User: A tryptophan sits amid the leucines of a helical patch on ribonuclease VapC from Alphaproteobacteria. I have a 71-residue minibinder designed against that patch.

Target sequence: MAPPFRRPKLRPASDLGSARAGRLAAPRSRPDARRRVLSFLVDTNVISALAPARAERPEILLTWLERNSEKLFLSVVTSAEIRAGIAKARREGAHRKAENLASWWGAVEHLYGARILTFDLQAAKLAGEMADRARGSGHAPGFADIAIAATAAAHGHTLLTRNVRHFAPIYDQVIDPFERTPD

Starting binder: MSEEIIEAAKKLTERYKKENNYDDDPDNYIFIRFYNEDGSEEYVIPIPKKIDRKFRAAFLLLLFELAFYVQ

Here is the predicted structure of the unmutated complex.
Amino acid sequence: MAPPFRRPKLRPASDLGSARAGRLAAPRSRPDARRRVLSFLVDTNVISALAPARAERPEILLTWLERNSEKLFLSVVTSAEIRAGIAKARREGAHRKAENLASWWGAVEHLYGARILTFDLQAAKLAGEMADRARGSGHAPGFADIAIAATAAAHGHTLLTRNVRHFAPIYDQVIDPFERTPD
Amino acid sequence: MSEEIIEAAKKLTERYKKENNYDDDPDNYIFIRFYNEDGSEEYVIPIPKKIDRKFRAAFLLLLFELAFYVQ
Repeated sequence: MAPPFRRPKLRPASDLGSARAGRLAAPRSRPDARRRVLSFLVDTNVISALAPARAERPEILLTWLERNSEKLFLSVVTSAEIRAGIAKARREGAHRKAENLASWWGAVEHLYGARILTFDLQAAKLAGEMADRARGSGHAPGFADIAIAATAAAHGHTLLTRNVRHFAPIYDQVIDPFERTPD
Repeated sequence: MSEEIIEAAKKLTERYKKENNYDDDPDNYIFIRFYNEDGSEEYVIPIPKKIDRKFRAAFLLLLFELAFYVQ
């Protein structure tokens, strides 16, 4: 089941991959040994897809997540989406669901702490460039997706998401970890 | 609700407490509380407020597994 917290988006797909600060040389550069630290921003739909009852969960992905837990980050946009769902559940009278979600998300916020990345001025500058580039290719990604991608780009994170196509027009370091684990 | 996941969470917290000499003061824990569908049972899982790097991954994966039960 898709997370109830996602905003609707009008989004044609695109595979433009040159969003990184406008540098032309970046993807073909040899990795610097000191850049061995790959780090990841995890989109909400990856979290949702790990639920045990929904599908077979690949043991390779679970092992990879455990080994790489110190490299995993979240976005404040994810927190906003989860909190909006909690508020919706309360308004609709689903108080037990709201309590469950609030308790769970509170623990996530505590454990991640500063690893829940803000959408700051550096990310905002990148977001403007991403939005313009997507528009130039005939796409109109929603602001939540732009903010997530810009946050990832500002920190050099690879974005983990089930919706690679949604991000193709705005960010090129995107992986669906259920299809393949990152390097 | 899976009893396996709840038991695994309790075991992970007990292992963390033993390996790190983490005290039992409730103020040093976050408690995840959730209910089954009809509200007849409450499950309470203690999560240490301070988790060292060695255990952070295990608790993170546990929290992801619990996401199903809170939706």

How does it sit?

Expert: The binder's second helix lies against the target's Trp104 and nearby hydrophobic residues, while its first strand runs alongside, from the target's Arg96 to His110. All the structures and outcomes here are computed, with no measured affinity behind them.

User: What does L63Y, in the second helix, do?

Expert: It is predicted to diminish binding. The binder's Leu63 nestles against the target's Ala107, Val108 and Leu111 and makes a backbone hydrogen bond with Trp104. The mutant has no reliable docked structure, but tyrosine's larger, polar-tipped ring plausibly fits this hydrophobic patch poorly.

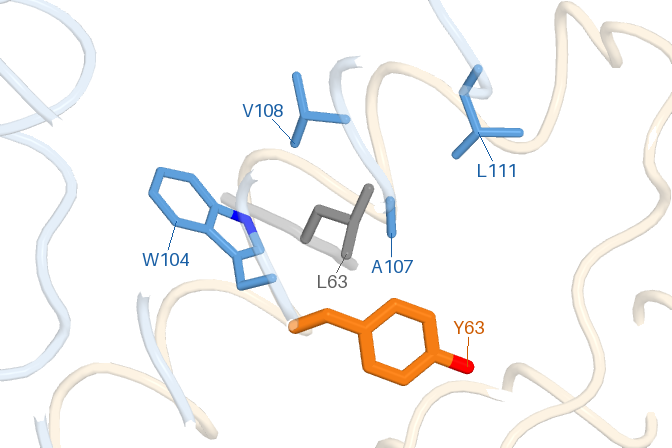
L63Y beside the target's Trp104, Ala107, Val108 and Leu111, with the old side chain gray, the new one orange and target residues blue. Dashes in these pictures mark polar contacts in a single prediction; some don't hold up in repeat predictions, and the text doesn't count them.

User: And L63K?

Expert: This too is predicted to diminish binding, and its placement is again uncertain. Lysine would bring a charge among nonpolar side chains, which probably suits them less than leucine does. The starting design remains the running best.

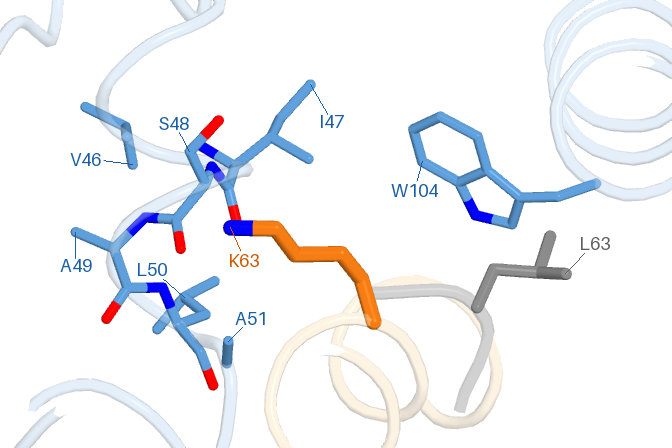
L63K laid onto the earlier design's pose, with target residues Val46 to Ala51 and Trp104.

User: What about L60A, a turn earlier?

Expert: Predicted binding is about unchanged. The binder's Leu60 rests against the target's Tyr112, which alanine only grazes. The binder shifts, however: its Glu37 gains a salt bridge with the target's Arg96, its Leu61 reaches the target's Leu62, and its Arg56 moves away from the like-charged Arg115. These changes may offset the loss. Leucine stays.

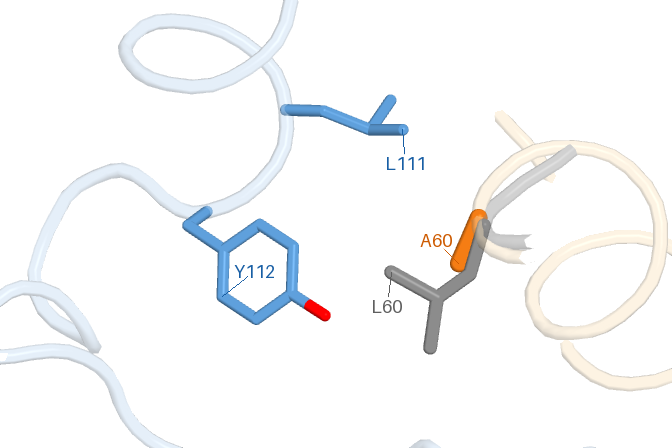
L60A near the target's Leu111 and Tyr112, with the old binder laid onto the new pose.

User: How does R33F, on the first strand, fare?

Expert: The replacement is predicted to boost binding. Both side chains allow a backbone hydrogen bond with the target's Ser103, but phenylalanine also lies against that serine. The binder's Ile32 gains contact with Trp104 and its Tyr69 with Pro52, while its Phe31 loses a backbone bond to Ser103 and its Ile47 leaves Leu111. The added packing seems to outweigh the losses, and this mutant becomes the running best.

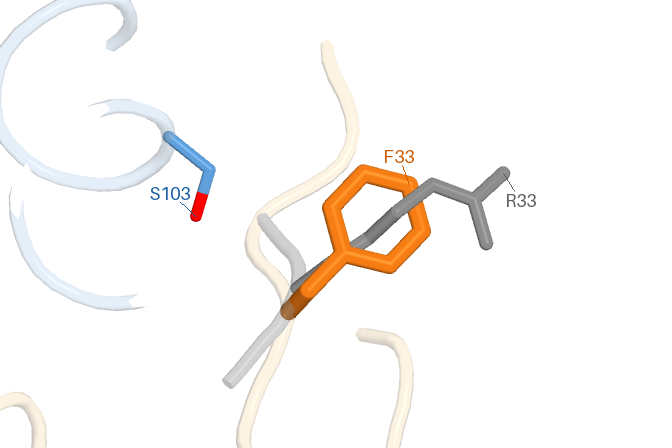
R33F beside the target's Ser103, with the old binder laid onto the new pose.

User: Further along that strand, what happens with Y35E?

Expert: Binding is predicted to diminish. The binder's Tyr35 leans on the target's Arg96, hydrogen-bonds to Glu99 and has a backbone bond with Asn100. Glutamate keeps the Arg96 and Asn100 contacts and even adds a salt bridge to Arg96, but the Glu99 bond goes, as does the contact between the binder's Tyr69 and Pro52. A charge pair apparently cannot stand in for the ring and its hydroxyl.

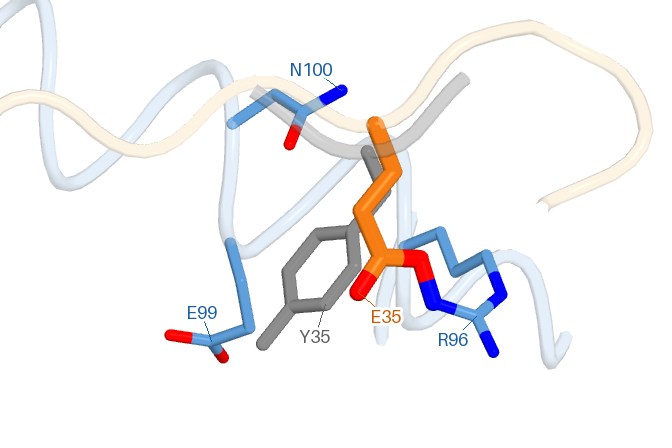
Y35E with the target's Arg96, Glu99 and Asn100.

User: What about K49E, in the loop after the second strand?

Expert: It is predicted to diminish binding greatly. The binder's Lys49 lies along the target's His110 and forms a backbone hydrogen bond with it. The mutant cannot be docked with confidence, so the cause is unclear, though a shorter side chain of opposite charge may serve that spot poorly.

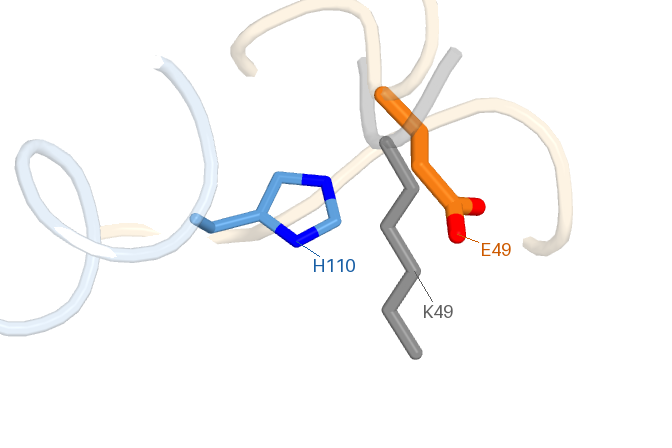
K49E next to the target's His110.

User: And I30G, back on the first strand?

Expert: Here the prediction is sharply diminished binding. The binder's Ile30 covers the target's Ala107 and His110, and no dependable arrangement emerges for the mutant. Glycine removes that hydrophobic cover and may also loosen the strand, since branched residues favor sheets.

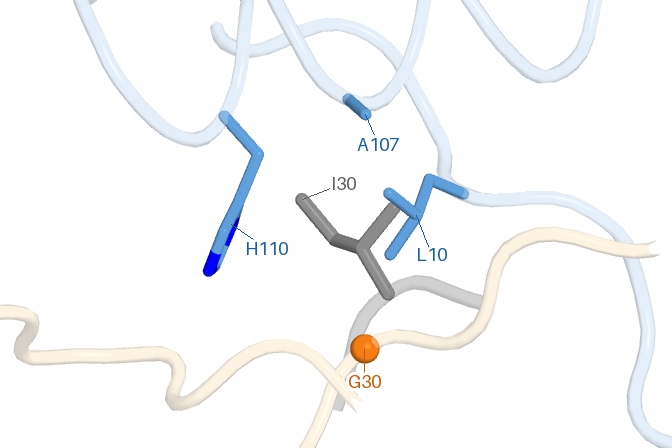
I30G with the target's Leu10, Ala107 and His110.

User: What does Y35S do?

Expert: It is predicted to diminish binding greatly, leaving the docking uncertain. Serine has a hydroxyl, but is probably too short to lie along the target's Arg96 or reach Glu99. Together with the glutamate mutant, this suggests that tyrosine's ring and reach both matter. The running best still carries only R33F.

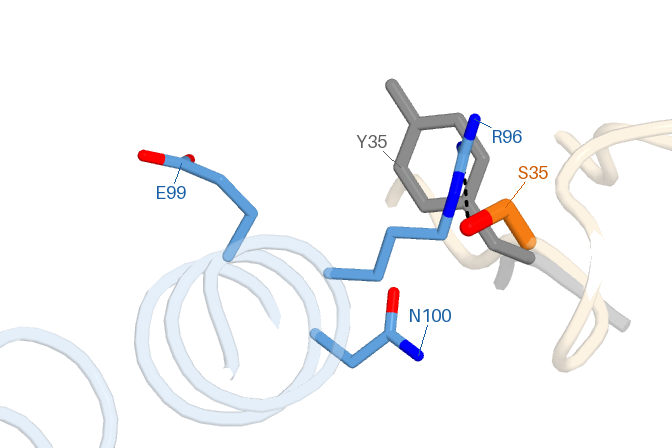
Y35S with the target's Arg96, Glu99 and Asn100.

User: How about A57K, in the second helix?

Expert: That replacement is predicted to boost binding. The binder's Ala57 only brushes the target's Glu66 and Ser69, whereas lysine stretches along Glu66 and Arg67. The binder shifts, bringing its Phe68 against the target's Arg57 and its Gln71 against Ala51 and Leu101, while its Tyr69 leaves Pro52 and its Val70 leaves Asn100. A long, positive side chain plausibly suits this glutamate-bearing edge, though the shift may contribute too. A57K joins R33F in the running best.

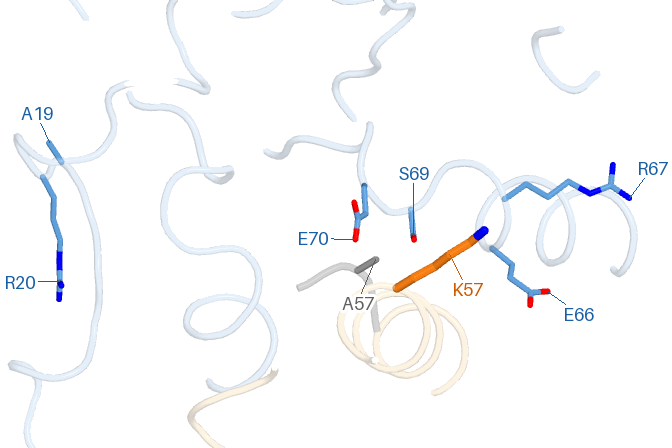
A57K with the target's Ala19, Arg20, Glu66, Arg67, Ser69 and Glu70.

User: And L61A, a turn further on?

Expert: A boost in binding is predicted. The binder's Leu61 touches the target's Leu65 and Glu66, and alanine keeps only Glu66. But the binder's Phe64 now reaches Leu65, and its Lys57 gains contact with Glu70 and a backbone hydrogen bond with Ser69. The smaller side chain seems to let its neighbors settle closer. The running best now includes L61A.

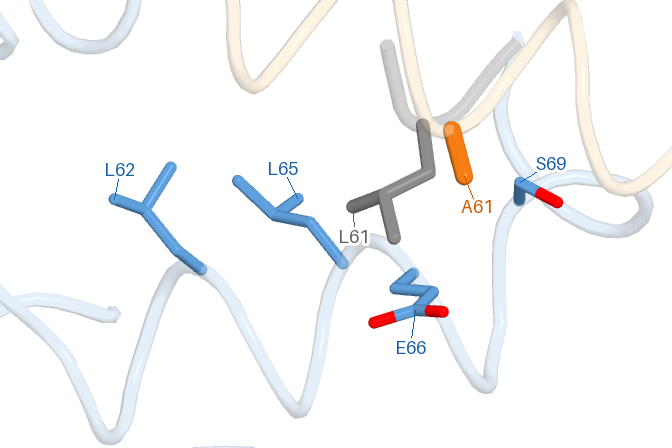
L61A with the target's Leu62, Leu65, Glu66 and Ser69.

User: What does L63Y do on this background?

Expert: It is predicted to diminish binding greatly. Tyrosine keeps the backbone bond with the target's Trp104 and the Val108 contact, but trades Ala107 and Leu111 for packing against Trp104 and Tyr112. The binder's Gln71 also loses its hydrogen bond to the backbone of the target's Ile47. The ring apparently cannot sit where leucine does, so Leu63 stays.

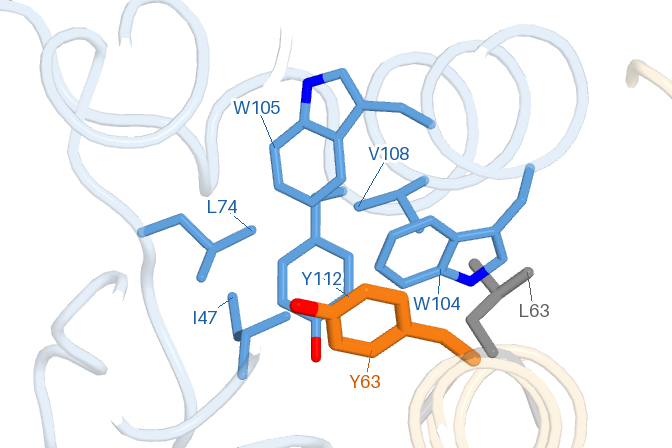
L63Y with the target's Ile47, Leu74, Trp104, Trp105, Val108 and Tyr112, the old binder laid onto the new pose.

User: What about F68P, near the end of that helix?

Expert: Predicted binding is much diminished. The binder's Phe68 spreads across a target loop, meeting Ala51, Pro52, Glu56, Arg57 and Pro58, while proline merely skims Leu50, Ala51 and Pro52. The binder shifts: its Val70 regains Asn100, but its Ile32 leaves Ser103 and its Glu65 loses a salt bridge with the target's Arg57. Proline removes a broad ring and may also distort the helix, and this mutant cannot separate the two effects.

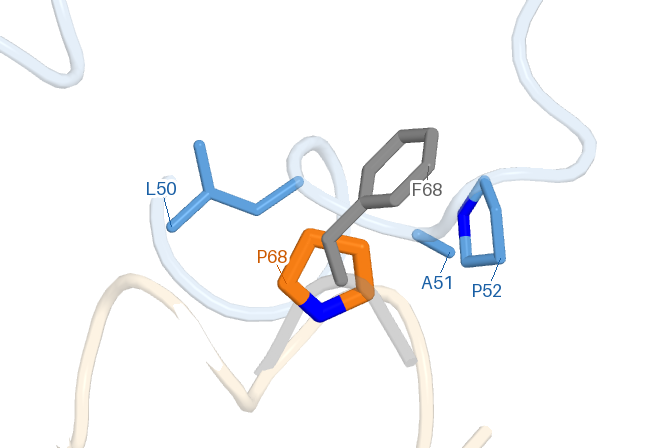
F68P with the target's Leu50, Ala51 and Pro52, the old binder laid onto the new pose.

User: And R53K, early in the same helix?

Expert: It leaves predicted binding essentially level. The binder's Arg53 touches the target's Glu70 in the starting design, but has no lasting partner in the running best, and lysine finds none either. The charge is also conserved, so little changes. Arginine is kept.

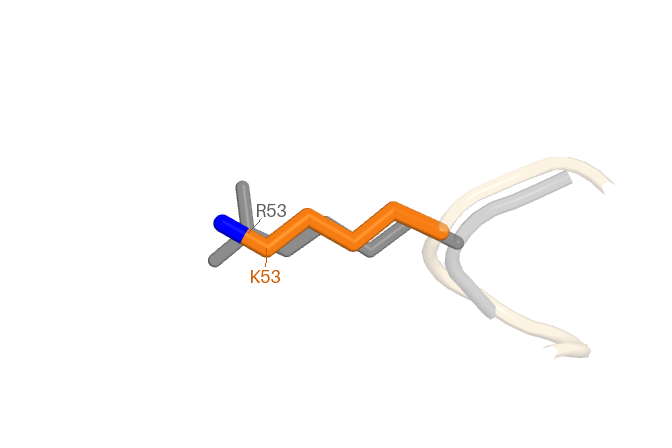
R53K, with no target residue close enough to be drawn.

User: What does Q71N do at the binder's tip?

Expert: The replacement is predicted to diminish binding. The binder's Gln71 hydrogen-bonds to the backbone of the target's Ile47 and touches Ala51 and Leu101. Asparagine keeps only Ala51, which the binder's Phe68 now loses. The same amide on a chain one carbon shorter apparently falls short of its partner.

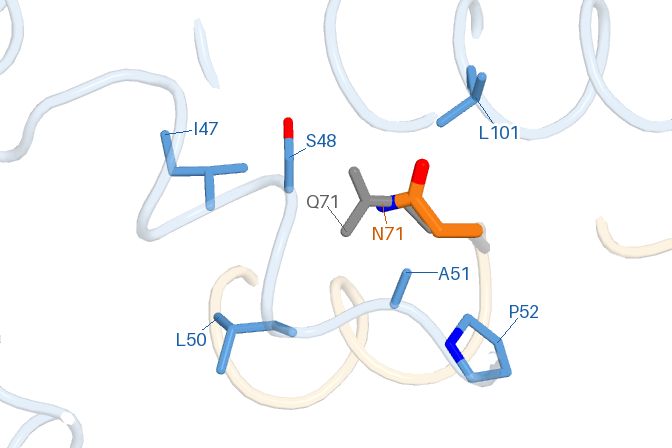
Q71N with the target's Ile47, Ser48, Leu50, Ala51, Pro52 and Leu101.

User: How does I32A, on the first strand, fare?

Expert: Little change in binding is predicted. The binder's Ile32 meets the target's Ser103, Trp104 and Ala107, whereas alanine just grazes Ser103. The binder's Phe34 moves in against Asn100, Ser103 and Trp104, which may compensate. Its Ile30 also loses Ala107, its Lys49 the backbone bond with His110, and its Lys57 the packing against Arg67. Isoleucine stays.

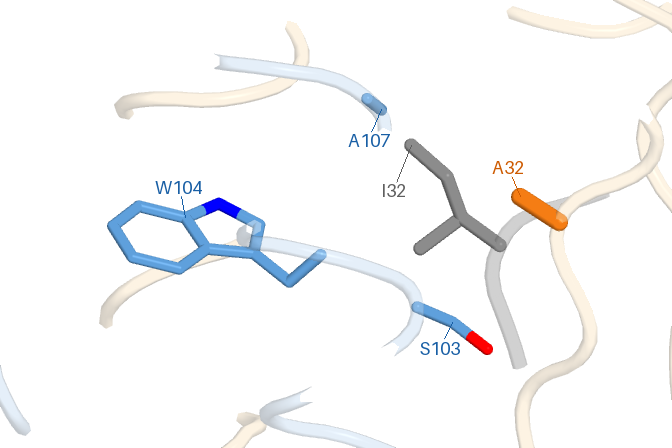
I32A with the target's Ser103, Trp104 and Ala107.

User: And F64Q, in the second helix?

Expert: This mutant is predicted to diminish binding greatly. The binder's Phe64 sits among the target's Val42, Leu65, Leu72 and Tyr112, and glutamine retains only Leu65. The binder's Lys57 also loses contacts with Arg67, Ser69 and Glu70. Its Arg53 gains a salt bridge with Glu70, its Phe59 reaches Leu111 and its Val70 reaches Asn100, but these seem poor compensation for putting a polar amide in a hydrophobic pocket.

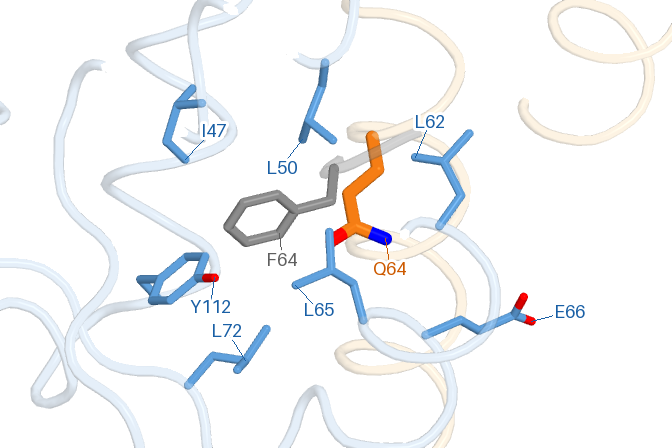
F64Q with the target's Ile47, Leu50, Leu62, Leu65, Glu66, Leu72 and Tyr112.

User: Which design comes out best overall?

Expert: The one carrying R33F, A57K and L61A. It is predicted to bind far better than the starting design, and its interface is modelled with confidence.

Final binder: MSEEIIEAAKKLTERYKKENNYDDDPDNYIFIFFYNEDGSEEYVIPIPKKIDRKFRKAFLALLFELAFYVQ

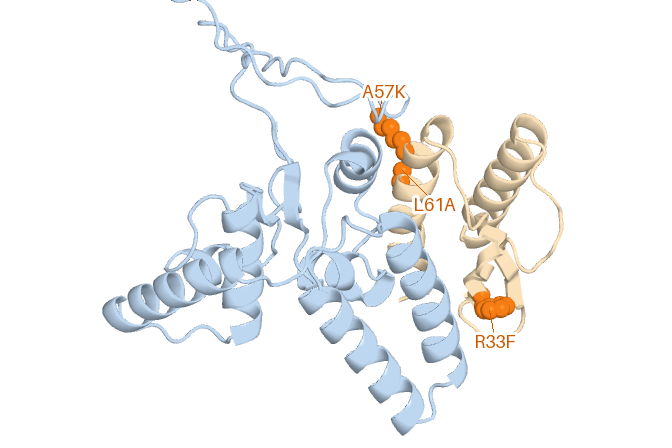
The whole final complex, with the target pale blue, the binder pale orange and side chains that differ from the start as orange spheres.

User: So what does this target want from a binder?

Expert: The predictions favor a hydrophobic helical face: leucine at binder position 63 beside the target's Trp104, Ala107, Val108 and Leu111, phenylalanine at 64 in the pocket by Leu65 and Tyr112, and phenylalanine at 68 across the Pro52 loop. A small residue at 61 seems to let that face settle, with lysine at 57 along the polar edge and glutamine at 71 reaching the backbone of the target's Ile47.

Alongside the helix, they favor isoleucine at binder position 30 and lysine at 49 against the target's His110, phenylalanine at 33 over Ser103, and tyrosine at 35 along Arg96. Positions 32 and 60 tolerate alanine, and 53 tolerates lysine.

They disfavor tyrosine or lysine at 63, a polar amide at 64, proline at 68, glutamate at 35 or 49, and shorter side chains at 30, 35 or 71, even where the replacement adds a salt bridge.